Mutations in a minibinder designed against a DUF3307 domain-containing protein

The target was a DUF3307 domain-containing protein from Actinomadura atramentaria, possibly one domain of the full protein. Its binding site was largely helical and mixed nonpolar and polar side chains. The binder had 82 residues. All structures and binding outcomes described here came from computational prediction, and none was measured.

Target sequence: MTTATTHPVTYAVTLVTALVAHHVADHWIQTGTQAERKQDPGLAGTWAAARHVLTYTATLSAILALVAWRTGITYDPRRAALAALITAITHFIVDRGYSLKWIADHCGKGGFVRLGNRETAPAGTGAYALDQGWHLGWLLIATLILA

Starting binder sequence: RRRRRRRQLSYIKQLLKKLIAASKHDPDAAPAYGLSFFFDLVAYLQDDDDDEEDMRDFIKAYASAFGLDDVVDFIDALDDDR

Here is the predicted structure of the unmutated complex.
């Protein structure tokens, strides 16, 4: 039978767990050096962003696996790989910084992305709001694939 | 410093191989390898002194762990090149 029935409870647990893991990975696991260097030009910035994306993906996977183990949820490994790839790519794209501003400028959010004082309240800026919205939106898509 | 980082990476690669094997053949051992792999990987990636050679070493370790020998050979060719 190719008609898979996604149980709403399984999806809800998956999504909520992924949202928790996102905040742990982005705000607690990411180092200050990773955060500072990931927007640097060239290969150094690329590798810094990649290191963060790798730790983010590892954290997401570990937390989802723990919850799945405790609750009896099982995931298809191919769907898990695709979901992980999607979150990694979309996270990498905007964490480089310039791409978020480019996207915002082309979606009528150019003014919004520049709001706020990053030096005194980095989590209170328009850029932070758009960045988090992007990551959570793609995480919704990834969890729809995973579950 | 470089030798320490390579030894660290070699150990992480070994853990990944053991985790993959345990997932297929010894599921009771898999959580222990998974936990060790996660913490050691995160610790490696959080090192502030990370550079381009560390990046190349990491890519080779992952490619080797998944049997992607063409990727390992490509990176090795870059190391020999000026």
């Amino acid at each position: 039978m190719t008609t898979a029935t996604t149980h709403p409870v399984t999806y809800a647990v998956t999504l909520v767990t992924a949202l928790v893991a996102h905040h742990v990975a982005d705000h607690w696991i990411q180092t200050g050096t990773q955060a500072e260097r990931k927007q640097d030009p060239g290969l150094a910035g690329t590798w810094a962003a990649a290191r963060h994306v790798l730790t983010y993906t590892a954290t997401l996977s570990a937390i989802l696996a723990l919850v799945a183990w405790r609750t009896g949820i099982t995931y298809d490994p191919r769907r898990a790989a695709l979901a992980a790839l999607i979150t990694a790519i979309t996270h990498f794209i905007v964490d480089r910084g310039y791409s978020l501003k480019w996207i915002a400028d082309h979606c009528g959010k150019g003014g919004f992305v520049r709001l706020g004082n990053r030096e005194t309240a980095p989590a209170g800026t328009g850029a932070y709001a758009l960045d988090q919205g992007w990551h959570l939106g793609w995480l919704l898509i990834a969890t729809l694939i995973l579950a | 410093r470089r030798r320490r980082r390579r030894r660290q990476l070699s150990y992480i690669k070994q853990l990944l191989k053991k985790l993959i094997a345990a997932s297929k053949h010894d599921p009771d051992a898999a959580p222990a390898y998974g936990l060790s792999f996660f913490f050691d990987l995160v610790a490696y990636l959080q090192d502030d002194d990370d550079d381009e050679e560390d990046m190349r070493d990491f890519i080779k370790a992952y490619a080797s762990a998944f049997g992607l020998d063409d990727v390992v050979d490509f990176i090795d060719a870059l190391d020999d090149d000026r």

The binder's second helix lay along the target from I29 and T31 to A62. The following loop met target T33, R37 and R51, and the third helix covered target L43, W47 and L54. Each mutant was made from, and compared with, the best binder so far, called the parent sequence.

The first mutant changed D to N at position 48 and E to K at position 52. Binder D48 had hydrogen bonded to target T33 and, through a backbone bond, to R37, while E52 rested on target L43. The mutant ranked worse and had no reliable binding pose. Making the binder more positive may have been unfavorable near the target's arginines.

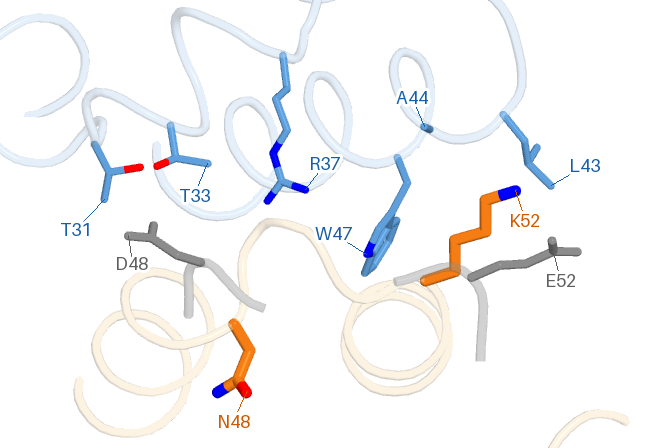
D to N at position 48 and E to K at position 52, overlaid on the parent pose near target T33, R37 and L43, with old side chains gray, new ones orange and target residues blue. These views use one predicted model apiece and draw its polar contacts as dashes; the discussion ignores those that don't recur across predictions.

Next came L to A at position 45 and F to L at position 58. Binder L45 had packed against target R51, L54 and T55, with backbone hydrogen bonds to Q34 and R51, and F58 had contacted target W47 and L54. Predicted affinity decreased, and the binder could not be placed with confidence. Both replacements were smaller and probably left the nonpolar surface around target L54 poorly covered.

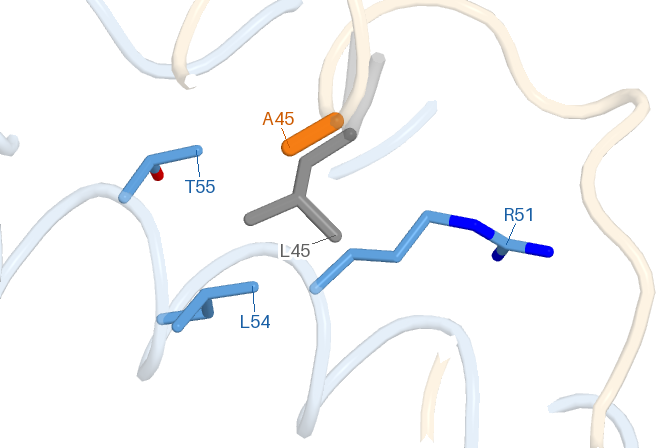
L to A at position 45, with target R51, L54 and T55.

Another mutant combined L to V at position 41 with M to L at position 55. Binder L41 had only grazed target A58, whereas M55 lay against target L43 and W47. It scored below the parent sequence, with no dependable pose. A branched leucine may have fitted less well than flexible methionine, although valine could also have weakened the second helix.

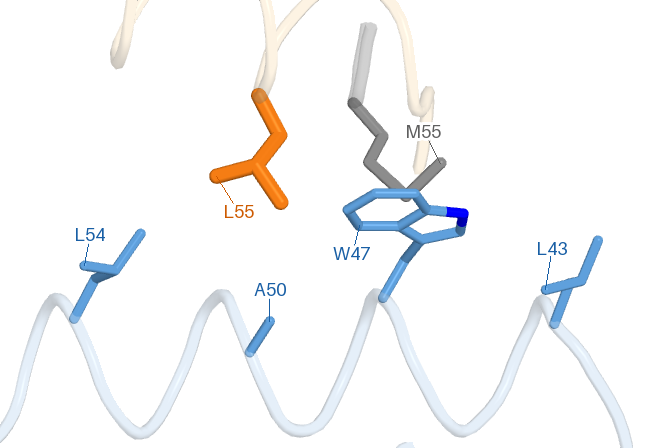
M to L at position 55, with target L43, W47 and L54.

D to Q at position 47 was paired with D to W at position 54. Binder D47 had lightly touched target R51, and D54 had no consistent target contact. The pair was expected to hurt binding, and the pose became uncertain. The sparse original contacts did not explain this, though lost negative charge may have contributed.

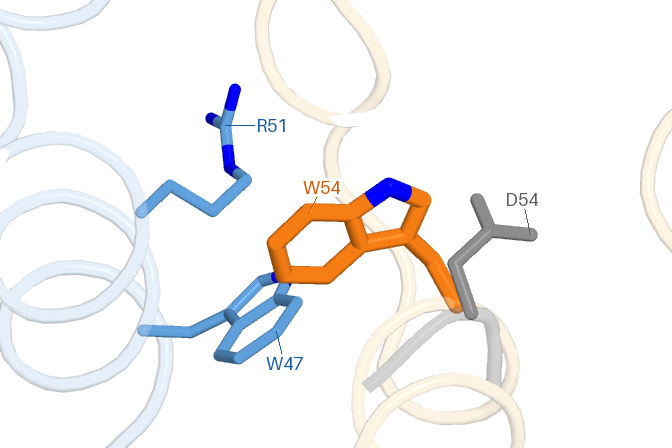
D to W at position 54, overlaid on the parent pose beside target W47 and R51.

D to N at position 51 and E to D at position 52 altered residues that had brushed target W47 and packed on target L43, respectively. This mutant ranked worse and yielded no trustworthy pose. The shorter aspartate may have fallen short of L43, but its effect could not be separated from the charge lost at position 51.

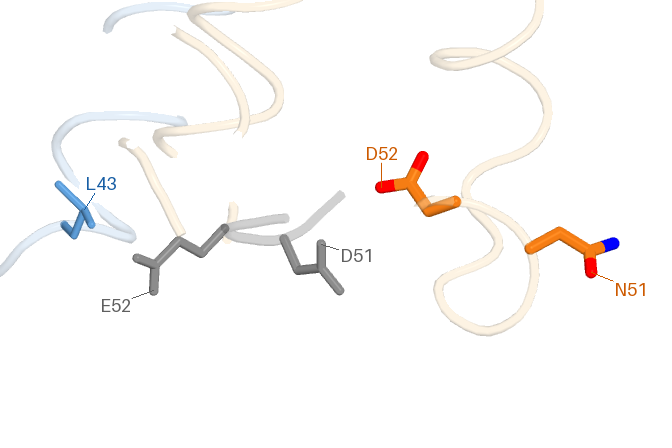
D to N at position 51 and E to D at position 52, overlaid on the parent pose near target L43.

The next mutant carried D to S at position 50 and R to F at position 56. Binder D50 had packed against target W47 and R51, forming a hydrogen bond with the former and a salt bridge with the latter. R56 had made no steady target contact. The mutant scored far above the parent sequence and replaced it.

Binder S50 kept the W47 hydrogen bond and the R51 packing without the salt bridge. F56 lightly touched target L43, and binder D51 gained a backbone hydrogen bond to target W47. The small serine may have let the loop settle more favorably, while phenylalanine offered a nonpolar neighbor for L43. Neither mutation could be credited alone.

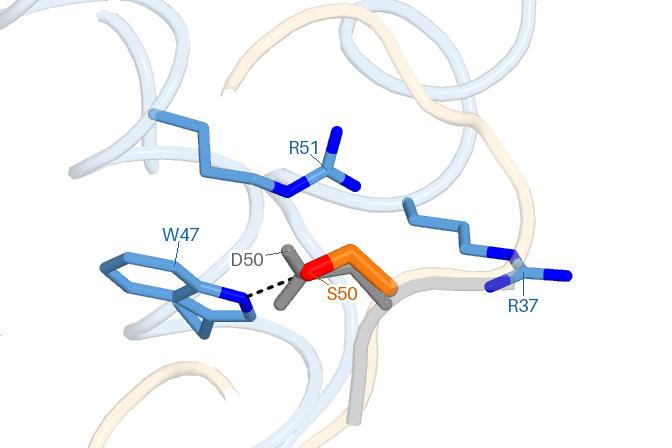
D to S at position 50, with target R37, W47 and R51.

With S50 and F56 in place, F to L at position 38 was tested with F to E at position 58. Binder F38 had covered target A58, T59 and A62, and F58 had packed on target W47 and L54. Predicted affinity decreased sharply, and no convincing pose remained. Leucine offered less surface than phenylalanine, and glutamate presumably made a poor partner for the nonpolar patch.

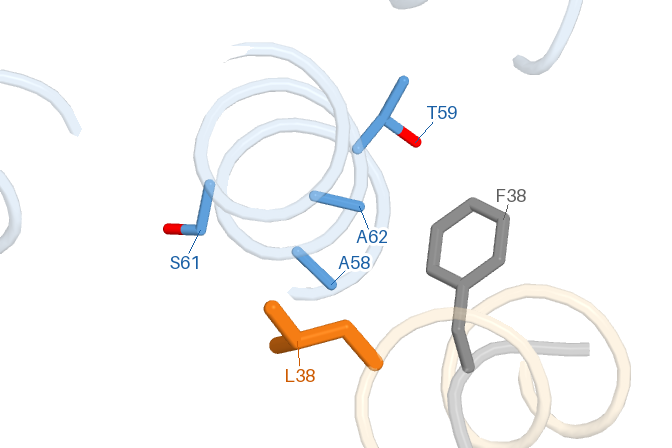
F to L at position 38, with target A58, T59 and A62.

D to K at position 54 and F to Y at position 58 followed. Binder D54 had skimmed target W47, while F58 sat against W47 and L54. The mutant ranked far worse and could not be positioned reliably. Tyrosine preserved the ring, but its hydroxyl may have been hard to accommodate. The charge reversal at position 54 was another plausible cause.

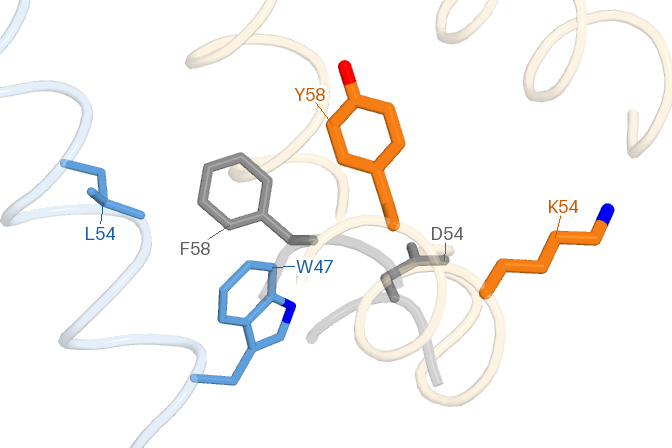
D to K at position 54 and F to Y at position 58, overlaid on the parent pose with target W47 and L54.

Q to L at position 46 came with D to S at position 51. Binder Q46 had hydrogen bonded to the backbone of target I29 and packed on T31, and D51 had made a backbone hydrogen bond to target W47. The mutant scored below the parent sequence. L46 exchanged its hydrogen bond for packing on target I29 and T55 while keeping T31, and S51 retained the backbone bond. The added packing apparently did not offset the lost hydrogen bond, the lost negative charge, or both.

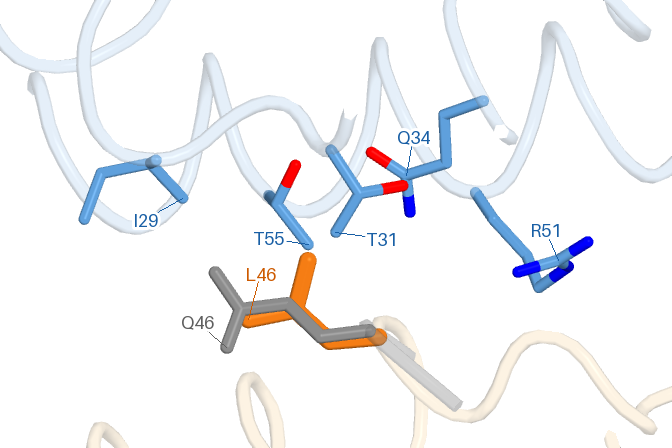
Q to L at position 46, with target I29, T31 and T55.

L to A at position 45 was then combined with D to R at position 54. In this parent sequence, L45 contacted target W47, R51, L54 and T55 and kept its backbone hydrogen bonds, while D54 only grazed target W47. The combination was expected to hurt greatly, and it gave no reliable pose. Alanine probably left a gap in the middle of the interface, though removal of D54 had also accompanied earlier declines.

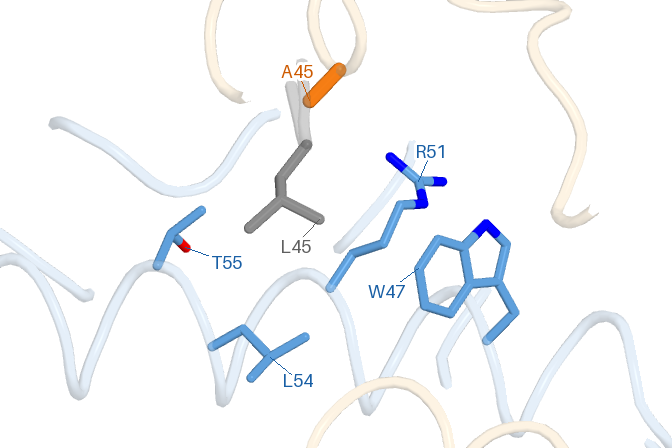
L to A at position 45, overlaid on the parent pose with target W47, R51, L54 and T55.

S to E at position 50 and M to I at position 55 both affected the region around target W47. Binder S50 had hydrogen bonded to it and touched R51, and M55 had packed on it and L43. Predicted affinity decreased steeply, leaving the pose undetermined. Glutamate restored a negative charge but may have been too long for the loop, and isoleucine may have lacked methionine's reach.

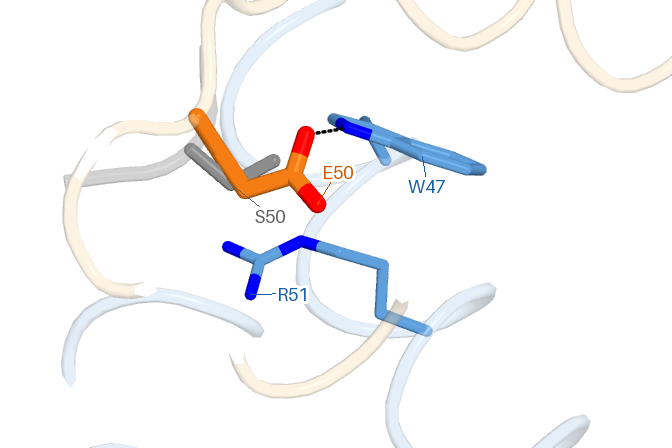
S to E at position 50, with target W47 and R51.

A further mutant had V to F at position 42 and D to S at position 48. Binder V42 had touched target T55, and D48 had hydrogen bonded to target T31 and T33. It ranked worse. F42 extended its packing to target I29 and A58, but S48 lost the hydrogen bonds and scarcely reached T33. Elsewhere, binder Q46 gained a hydrogen bond to target Q34, F56 packed on target L43, and F38 lost target T59. The weakened loop attachment may have outweighed the new contacts, or the added ring may have disturbed F38.

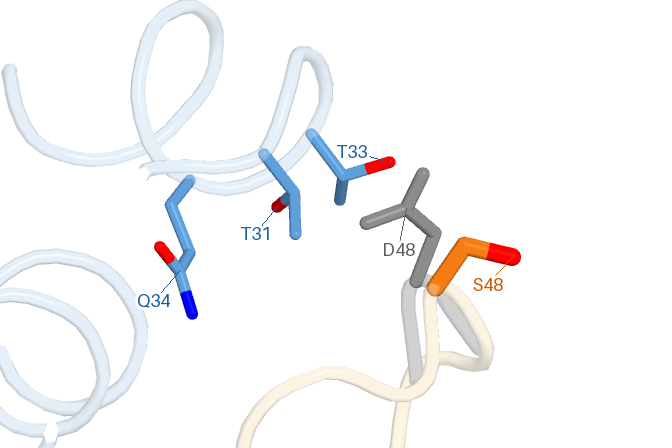
D to S at position 48, with target T31, T33 and Q34.

A to P at position 43 was introduced with S to I at position 50. Binder A43 had no steady target contact, whereas S50 engaged target W47 and R51. The mutant scored far below the parent sequence, without a credible pose. Proline probably disrupted the second helix, and isoleucine could not supply serine's side-chain hydrogen bond.

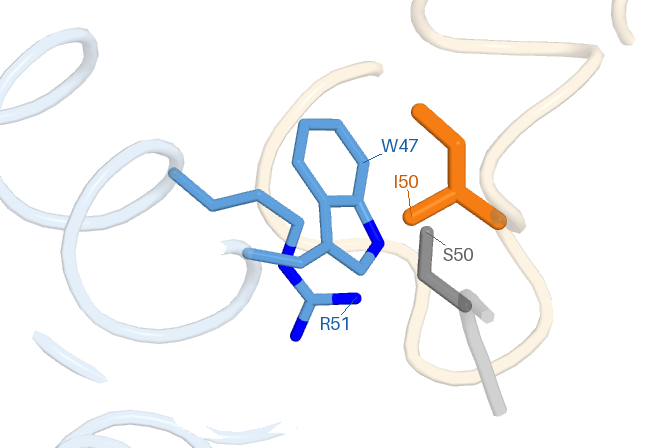
S to I at position 50, with target W47 and R51.

V to M at position 42 was tried alongside Q to M at position 46. Binder V42 had packed on target T55, while Q46 bonded to the target I29 backbone and touched T31. Predicted affinity increased, and this mutant became the parent sequence.

Both methionines packed on target I29, with M42 keeping T55 and M46 keeping T31. Binder F56 also packed on target L43. The hydrogen bond from position 46 was therefore dispensable in this setting. Flexible nonpolar chains may have fitted around I29 better than the earlier F42 or L46, although those had different accompanying mutations.

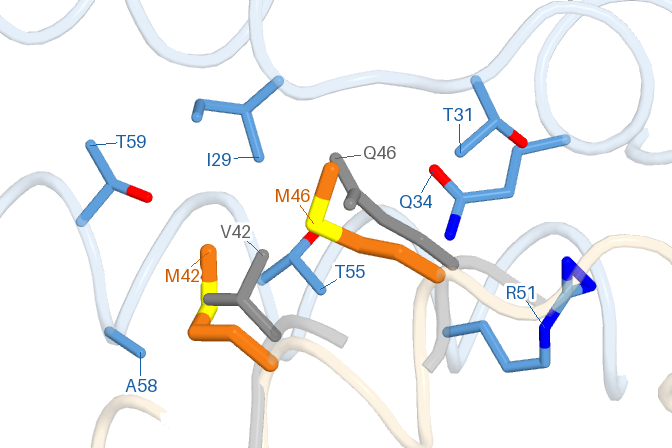
V to M at position 42 and Q to M at position 46, with target I29, T31 and T55.

M to I at position 42 and R to Q at position 82 were made next. Binder M42 had spanned target I29 and T55, and R82 had just reached target L43. The mutant ranked worse. I42 kept T55 but lost I29, and Q82 had no steady contact. Binder D48 gained packing on target T31, but E52 and F56 lost target L43 and D54 lost target W47. Isoleucine was probably too short to reach I29, and either mutation might have shifted the third helix.

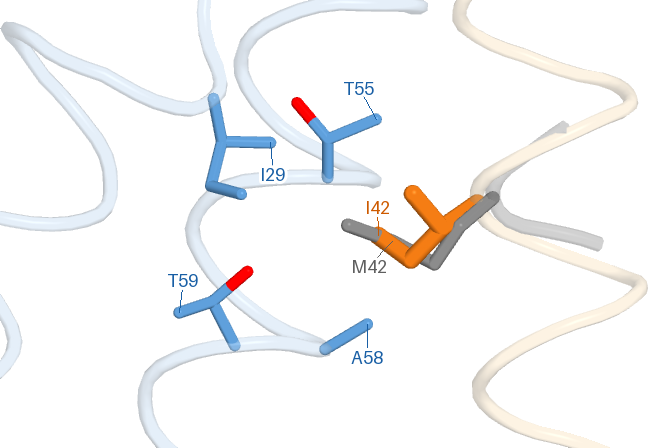
M to I at position 42, with target I29, T55 and A58.

S to V at position 50 was coupled with E to Y at position 52. Binder S50 had hydrogen bonded to target W47 and packed on R51, and E52 had rested against target L43. These mutations were expected to hurt. V50 kept R51 but lost the hydrogen bond, and Y52 still touched L43. Binder F38 also lost target T59, and L45 lost target W47. The result was consistent with a preference for a small polar residue at position 50, although another negative charge had been removed too.

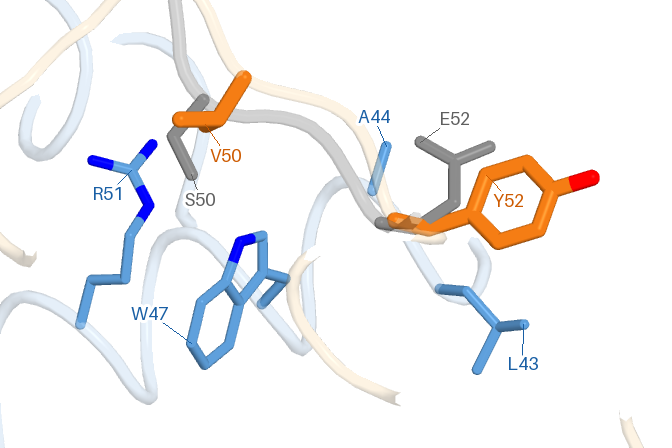
S to V at position 50 and E to Y at position 52, with target L43, W47 and R51.

R to S at position 1 and D to A at position 81 changed residues near the binder's ends, neither of which had steadily contacted the target. The mutant scored far above the parent sequence and was carried forward. Neither S1 nor A81 made a steady contact either, so the interface did not explain the gain. An indirect effect on the binder's fold was possible.

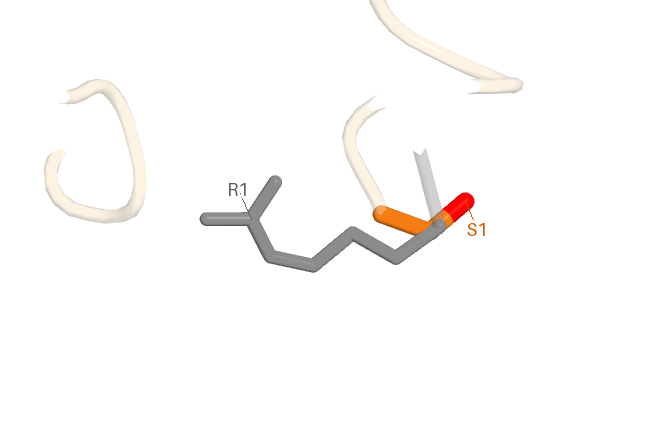
R to S at position 1, with no target residue close enough to be drawn.

This mutant was the best overall. It ranked far better than the starting binder and had a confidently predicted interface, with S1, M42, M46, S50, F56 and A81 as its changed residues.

Final binder sequence: SRRRRRRQLSYIKQLLKKLIAASKHDPDAAPAYGLSFFFDLMAYLMDDDSDEEDMFDFIKAYASAFGLDDVVDFIDALDDAR

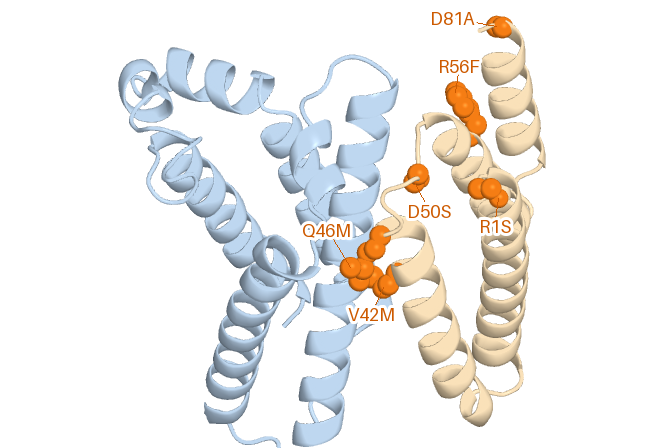
The final complex, with the target pale blue, the binder pale orange and side chains that differ from the start shown as orange spheres.

Because mutations came in pairs, the preferences of individual positions remained inferences. The predictions favored large nonpolar side chains on the binder's second helix: F38 over target A58 and A62, L45 against target W47, R51, L54 and T55, and flexible methionines at positions 42 and 46 around target I29. On the third helix they favored M55 and F58 against target W47, with M55, F56 and E52 covering target L43. In the loop they favored D48, hydrogen bonded to target T31 and T33, and a small polar S50 bonded to target W47. The salt bridge from position 50 to target R51 was not required.

The predictions argued against shrinking F38 or L45, altering F58, placing branched side chains at position 55, using larger or nonpolar residues at position 50, and putting proline in the second helix. They also favored keeping the acidic residues at binder positions 47, 48, 51, 52 and 54, since every mutant that replaced one of them ranked worse.